Redesigning a minibinder against a BLUF domain-containing protein

The target is a BLUF domain-containing protein from Sphingobium sp. SCG-1, and the starting design is an 80-residue minibinder. All structures and binding changes described here come from a computational model, not from measurement.

Target sequence: MLSNILPNLMHLKDPFRDGRYLGPAKGEAMRQIVYLSKATIAGDEADLAAIFDQSRHNNAIDGVTGLLWFEGGWFLQAFEGPAESVAPTFARIRADTRHTNITILVDRPISQREFGTWTMGRFRPGEEADDDAKMKRLLINATDEVSGLFLKMLERTT

Starting design: MLTPMEKRVLKAINHLKALEEKYKDNEKVLDMLKHGIHVLKLMARSAEKTGVEPDAEDYEDFADFIEKKVERIVKAQEKQ

In silico complex, binder last:
């Protein structure tokens, strides 16, 4: 119903010109994807809670860790896990009508997890210092490329 | 000859490039603008490879999002 998992992935046979993606060996490596997308929802607390509740359970079962950030009508997510979990997870993400214009920024094999759990956050005016500190803790094991993407999302309002 | 999609992405890129010239002495702003331009190029390349076009406004909306971040950087620097 929501998922049309494997056929959607066949359209991604050559997803990037930047050349970082090589397609991990099935079941033998961890895979990490970072993407940006345009929200089709308003992104109020109820919208984001629904996303969190649905995703948290599935990701824990599938061994998927990562971070989903919402700001200014845009989603930024890094997620990672066994390639056999990441592929169907990304297929569900592509089929989700709560966003469009999915742009892959990173897709690569990894040897160690860069995120401890899967969690979600959003821009909160007036909470910037606390959110910045929390974000830096969540990114402590991320590469400079991945952490840089999220830290640019945190650039403050006045 | 540019397609409509190429015109839309080029307009958004040129919007951010004009801001690069305006803020040419501000390294933090330039870093944000270079990031925004890079992401716009990735959006266009993703659309070419998948055949799935972004909505017409998506390129301009992203450039506006980056410009709002630039404005926040500048205002934060003015308070220091």
């Amino acid at each position: 119903m929501l998922s049309n998992i494997l056929p959607n992935l066949m359209h991604l046979k050559d997803p990037f010109r930047d050349g970082r993606y090589l397609g991990p060996a099935k079941g033998e490596a961890m895979r990490q994807i970072v993407y940006l997308s345009k929200a089709t929802i308003a992104g109020d607390e109820a919208d984001l809670a629904a996303i969190f509740d649905q995703s948290r359970h599935n990701n824990a079962i599938d061994g998927v860790t990562g971070l989903l950030w919402f700001e200014g009508g845009w989603f930024l997510q890094a997620f990672e896990g066994p390639a056999e979990s990441v592929a169907p997870t990304f297929a569900r993400i592509r089929a989700d009508t709560r966003h469009t214009n999915i742009t892959i920024l990173v897709d690569r094999p990894i040897s160690q997890r860069e995120f401890g759990t899967w969690t979600m956050g959003r821009f909160r005016p007036g909470e910037e210092a606390d959110d910045d500190a929390k974000m830096k803790r969540l990114l402590i094991n991320a590469t400079d490329e991945v952490s840089g993407l999220f830290l640019k999302m945190l650039e403050r309002t006045t | 000859m540019l397609t409509p999609m190429e015109k839309r992405v080029l307009k958004a890129i040129n919007h951010l490039k004009a801001l690069e010239e305006k803020y040419k002495d501000n390294e933090k702003v330039l870093d944000m603008l270079k990031h925004g331009i890079h992401v716009l190029k990735l959006m266009a390349r993703s659309a070419e490879k998948t055949g799935v076009e972004p909505d017409a406004e998506d390129y301009e909306d992203f450039a506006d999002f980056i410009e709002k971040k630039v404005e926040r950087i500048v205002k934060a620097q003015e308070k220091q």

The binder meets the target mainly through its second and third helices. On helix 2, L42 rests against target L105 and M43 against target W74 and T103, all strand residues. Earlier in that helix, D31, M32 and H35 gather around target K152.

On helix 3, F62 and F65 cover a largely hydrophobic patch that includes target L36, W74 and M153. Salt bridges flank them, from D58 and D61 to target K38 and from K69 and R72 to target E71. Each mutant below is compared with the parent sequence, meaning the best design up to that point.

1. The substitution M to V at position 43 is predicted to impair binding severely. Methionine reaches from helix 2 to target W74 and T103, whereas valine keeps only T103, and a new contact between binder H35 and target L149 does not compensate. Valine branches close to the backbone, which may suit this helical site poorly. The starting design remains the parent sequence.

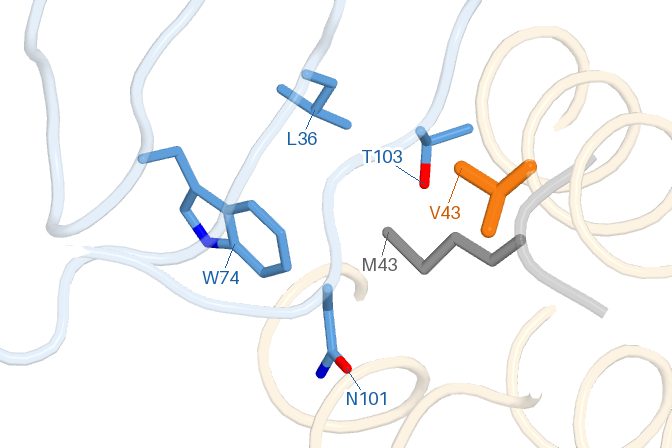
M to V at position 43, with the old side chain in gray, the new one in orange and target L36, W74, N101 and T103 in blue. The close-ups each come from a single predicted structure, whose polar contacts are dashed; only those that persist from model to model count as bonds in the text.

2. With V to I at position 52 and D to L at position 58, computed binding goes up. Loop residue 52 has no consistent target contact in either form. On helix 3, residue 58 gives up its salt bridge to target K38 and its hydrogen bond to target N101, but still touches N101 and now meets W74. Binder S46 also gains a hydrogen bond to the backbone of target I104. Leucine against an aromatic ring is a plausible source of the gain, although neither substitution is tested alone. Both enter the parent sequence.

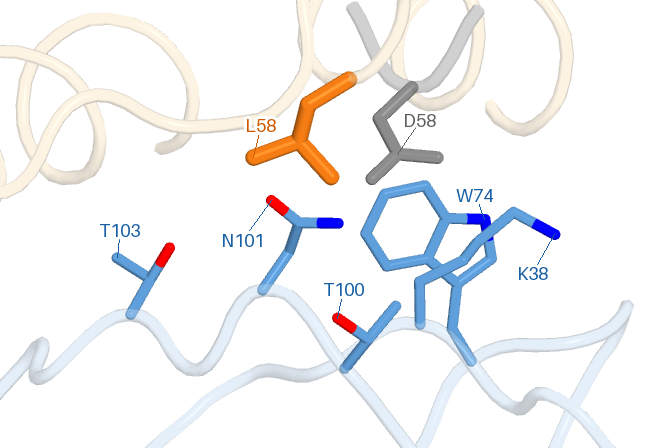
D to L at position 58, beside target K38, W74, N101 and T103.

3. Changing L to Y at position 42 is predicted to weaken binding. Either side chain lies against target L105, but in the mutant M43 loses target L36 and S46 loses its hydrogen bond to target I104. The bulky ring may nudge this part of helix 2 away from the target's strands. Leucine stays.

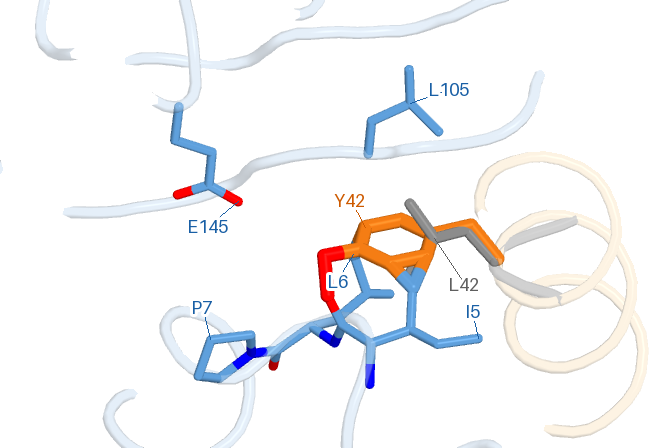
L to Y at position 42 near target L105 and E145, with the old binder overlaid on the new pose.

4. This mutant combines D to T at position 31 with S to R at position 46, and computed binding goes down. D31 only grazes target K152, and threonine finds no lasting partner. R46 preserves the hydrogen bond to the backbone of target I104 and adds packing there. These small changes on helix 2 do not clearly explain the loss, and neither substitution is kept.

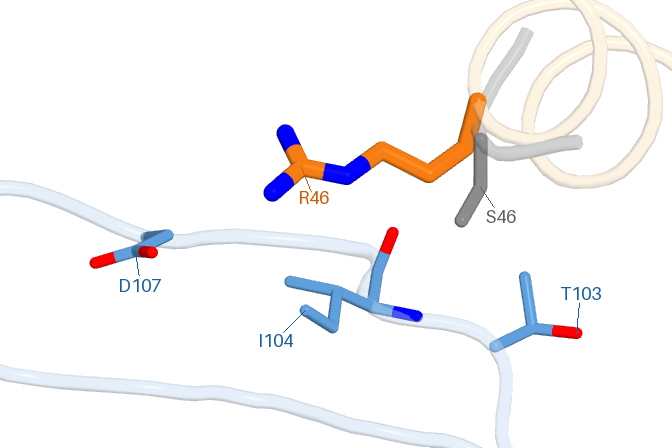
S to R at position 46, with target T103, I104 and D107.

5. Computed binding is essentially unchanged by L to M at position 42. Methionine sits against target L105 as leucine does, suggesting that a flexible hydrophobic chain of similar size fits where the tyrosine ring is less welcome. The parent sequence keeps L42.

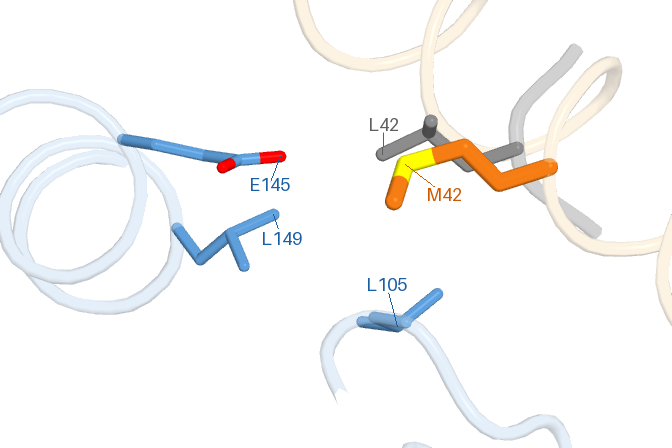
L to M at position 42, near target L105, E145 and L149.

6. Together, F to H at position 65 and R to I at position 72 are predicted to impair binding. The smaller, more polar histidine retains target E71 and W74 but loses G72 and M153. Farther along helix 3, isoleucine forfeits the salt bridge to target E71 and the contact with target F123, and merely brushes T157. Either loss could matter, and both substitutions are dropped.

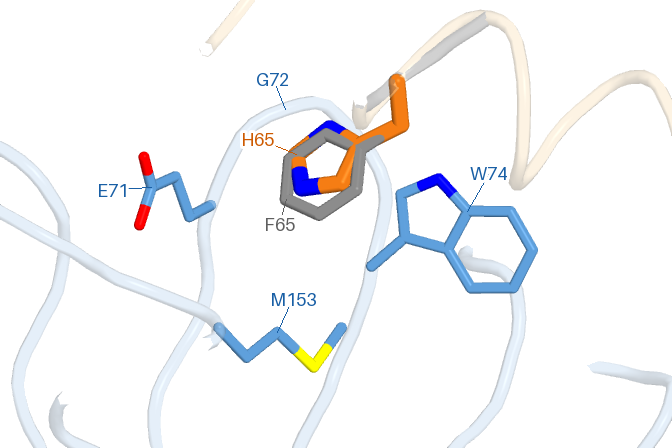
F to H at position 65 among target E71, G72, W74 and M153, with the old binder overlaid on the new pose.

7. Pairing D to N at position 55 with K to A at position 69 is predicted to weaken binding. In the binder's loop, residue 55 keeps its backbone hydrogen bond to target N101 but loses its other hydrogen bond and its packing there. On helix 3, K69 forms a salt bridge with target E71, lies against target M153 and hydrogen-bonds to that residue's backbone, while alanine does none of this. The two effects cannot be separated here, and the parent sequence stands.

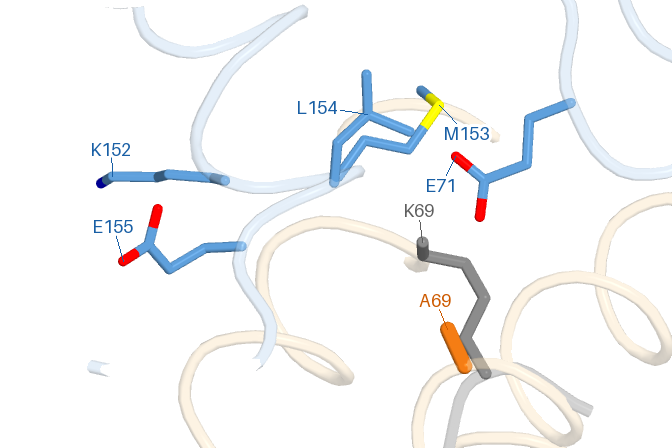
K to A at position 69, facing target E71, M153 and E155.

8. After R to E at position 72, computed binding stays about level. Arginine pairs with target E71 and touches target F123, whereas glutamate puts a negative charge near E71. That would ordinarily be unfavorable, so the contacts do not explain the tolerance. R72 is retained.

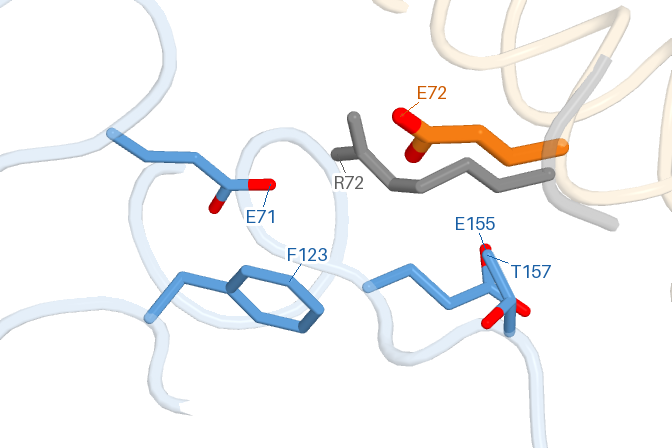
R to E at position 72, with target E71, F123, E155 and T157.

9. The substitution K to P at position 28 is predicted to strengthen binding. The lysine on helix 2 touches target T158 and hydrogen-bonds to its backbone, while proline lies along R156, T157 and T158 at the target's C-terminal end. Binder M32 also gains a contact with target M153, and K69 adds a salt bridge to target E155. The target's tail seems to settle more fully against the binder. P28 joins the parent sequence.

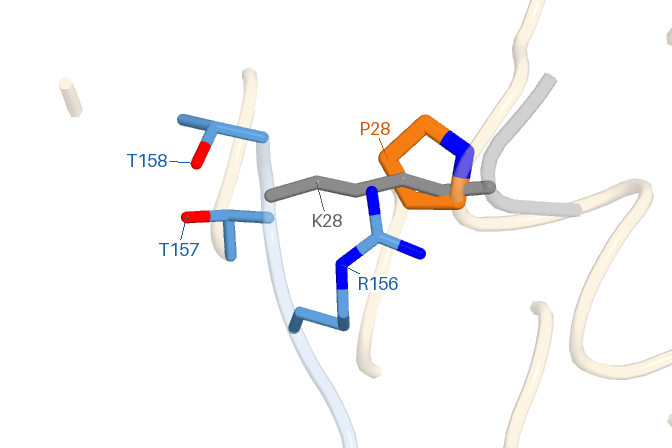
K to P at position 28, alongside target R156, T157 and T158.

10. Changing D to E at position 61 makes little difference to computed binding. Both acids reach from helix 3 to form a salt bridge with target K38, although binder L58 loses its own contact with that lysine in the mutant. Either chain length appears to serve, and D61 stays.

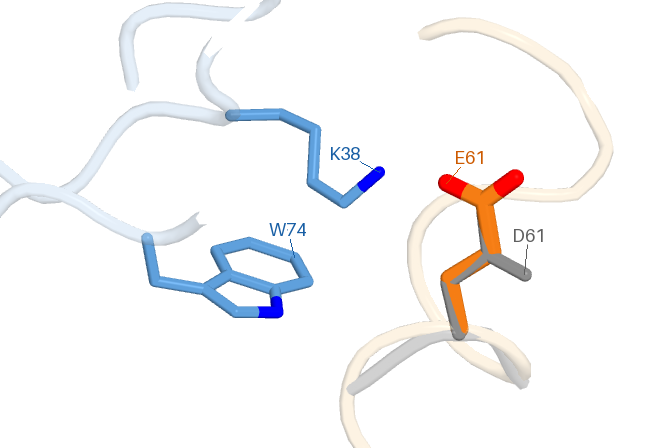
D to E at position 61, next to target K38 and W74.

11. With M to Q at position 43 and L to F at position 58, computed binding goes down sharply. Glutamine keeps target T103 but loses L36, while phenylalanine touches target K38, W74 and N101 as leucine does. The binder shifts, so that M32 and H35 leave target M153 and the S46 hydrogen bond moves from target I104 to I102. A polar amide by the hydrophobic patch, crowding by the ring, or both may be responsible. Neither is carried forward.

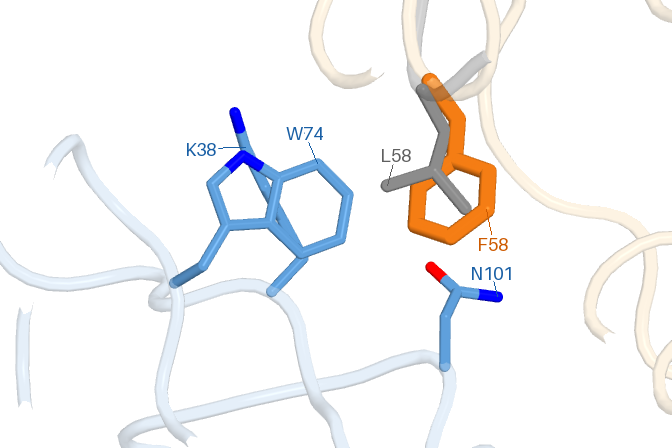
L to F at position 58 beside target K38, W74 and N101, with the old binder overlaid on the new pose.

12. P to R at position 28 is predicted to leave binding much as it is. Arginine touches target T158 and hydrogen-bonds to the backbone of T157 and T158, replacing proline's broader packing. The earlier gain therefore probably does not require proline's rigid ring, and may reflect contact with more of the tail than lysine makes. Proline remains.

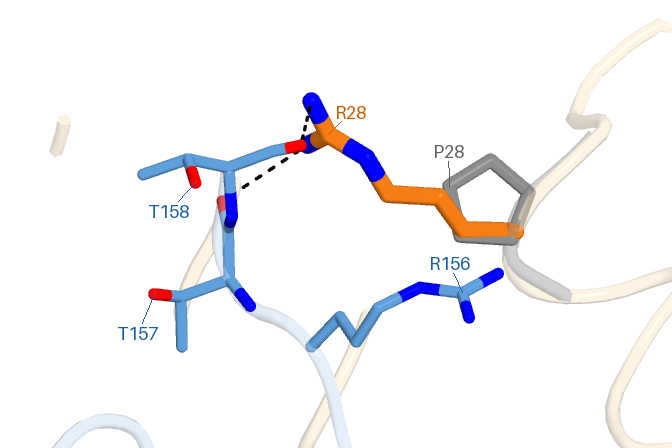
P to R at position 28, with target R156, T157 and T158.

13. The mutant carrying L to R at position 58 and R to Q at position 72 is predicted to bind far more weakly. R58 gains a hydrogen bond to target T103 but loses packing against K38 and W74. Q72 lacks the salt bridges that arginine now makes with target E71 and E155. A positive charge near target K38 may add to the cost, though the share of each substitution is unknown. Both are discarded.

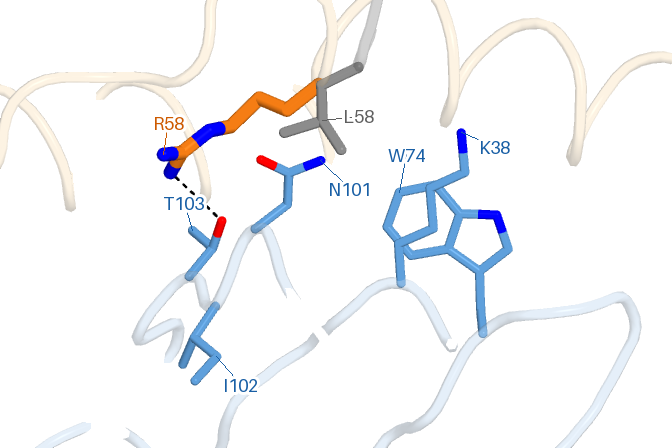
L to R at position 58, among target K38, W74, N101 and T103.

14. Computed binding holds roughly steady with M to A at position 43. Alanine loses target L36 and only skims T103 and L105, while binder L42 gains contact with target L105 and H35 hydrogen-bonds to the backbone of target L149. A long side chain thus seems dispensable here. Valine's penalty may instead reflect its branched shape, or the earlier parent sequence, which had no L58 to cover target W74. M43 is kept.

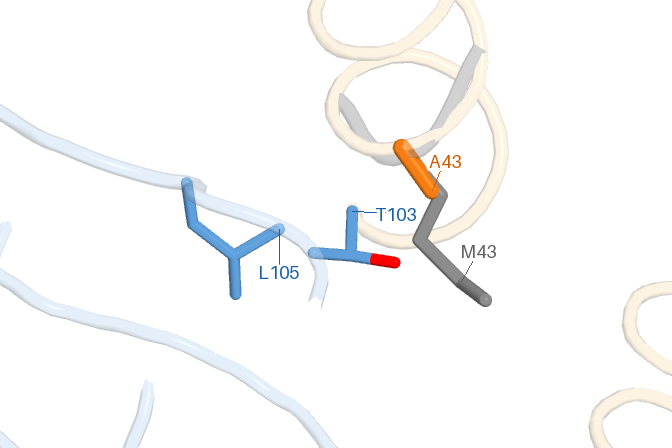
M to A at position 43 near target T103 and L105, with the old binder overlaid on the new pose.

15. Substituting K to L at position 69 is predicted to impair binding. Leucine cannot reproduce the salt bridges to target E71 and E155 or the hydrogen bond to the backbone of target M153. Binder P28 also loses target T157 and T158, suggesting that lysine's charged tip helps hold the tail in place. The parent sequence keeps K69.

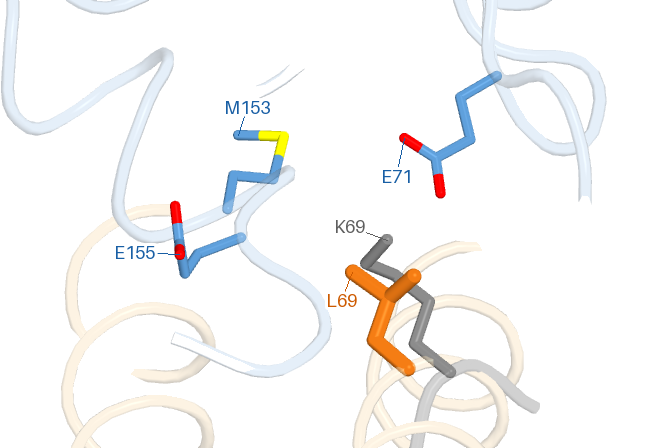
K to L at position 69, beside target E71, M153 and E155.

16. With R to L at position 72, computed binding goes down. Leucine still touches target F123, but the salt bridges to target E71 and E155 disappear, and binder M32 and K69 no longer pack against E155. Since glutamate is tolerated in an earlier parent sequence, the site may favor polarity more than positive charge as such. Arginine stays.

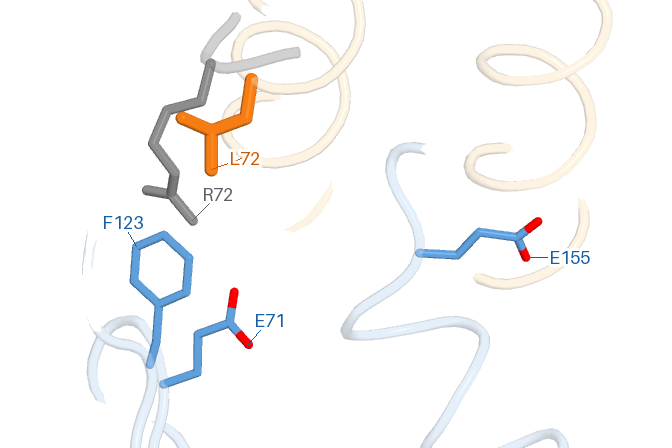
R to L at position 72, near target E71, F123 and E155.

The best design overall is mutant 9, which carries K to P at position 28, V to I at position 52 and D to L at position 58. It is predicted to bind much more strongly than the starting design, and its interface is modelled with confidence.

Final design: MLTPMEKRVLKAINHLKALEEKYKDNEPVLDMLKHGIHVLKLMARSAEKTGIEPDAELYEDFADFIEKKVERIVKAQEKQ

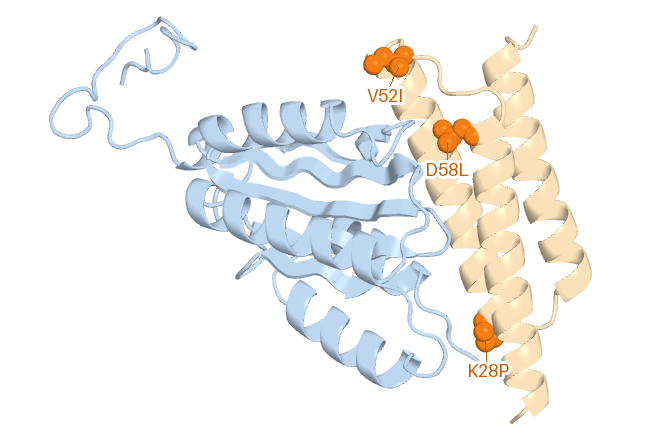
The final complex, with the target in pale blue, the binder in pale orange and the side chains that differ from the start as orange spheres.

For this target, the predictions favor a hydrophobic face on helix 3 with polar residues around it. Binder L58, F62 and F65 surround target W74, although F62 is never varied and the other two change only in paired substitutions. Beside them, lysine is favored at position 69 to engage target E71, E155 and the M153 backbone. Position 72 appears to suit a charged side chain, and either acid at position 61 pairs with target K38.

On helix 2, the predictions favor proline or arginine at position 28 against the target's tail, leucine or methionine at 42, and methionine or alanine at 43. They disfavor tyrosine at 42, valine at 43, and leucine at 69 or 72. On the less certain evidence of paired substitutions, they also argue against phenylalanine or arginine at 58, glutamine at 43 and histidine at 65.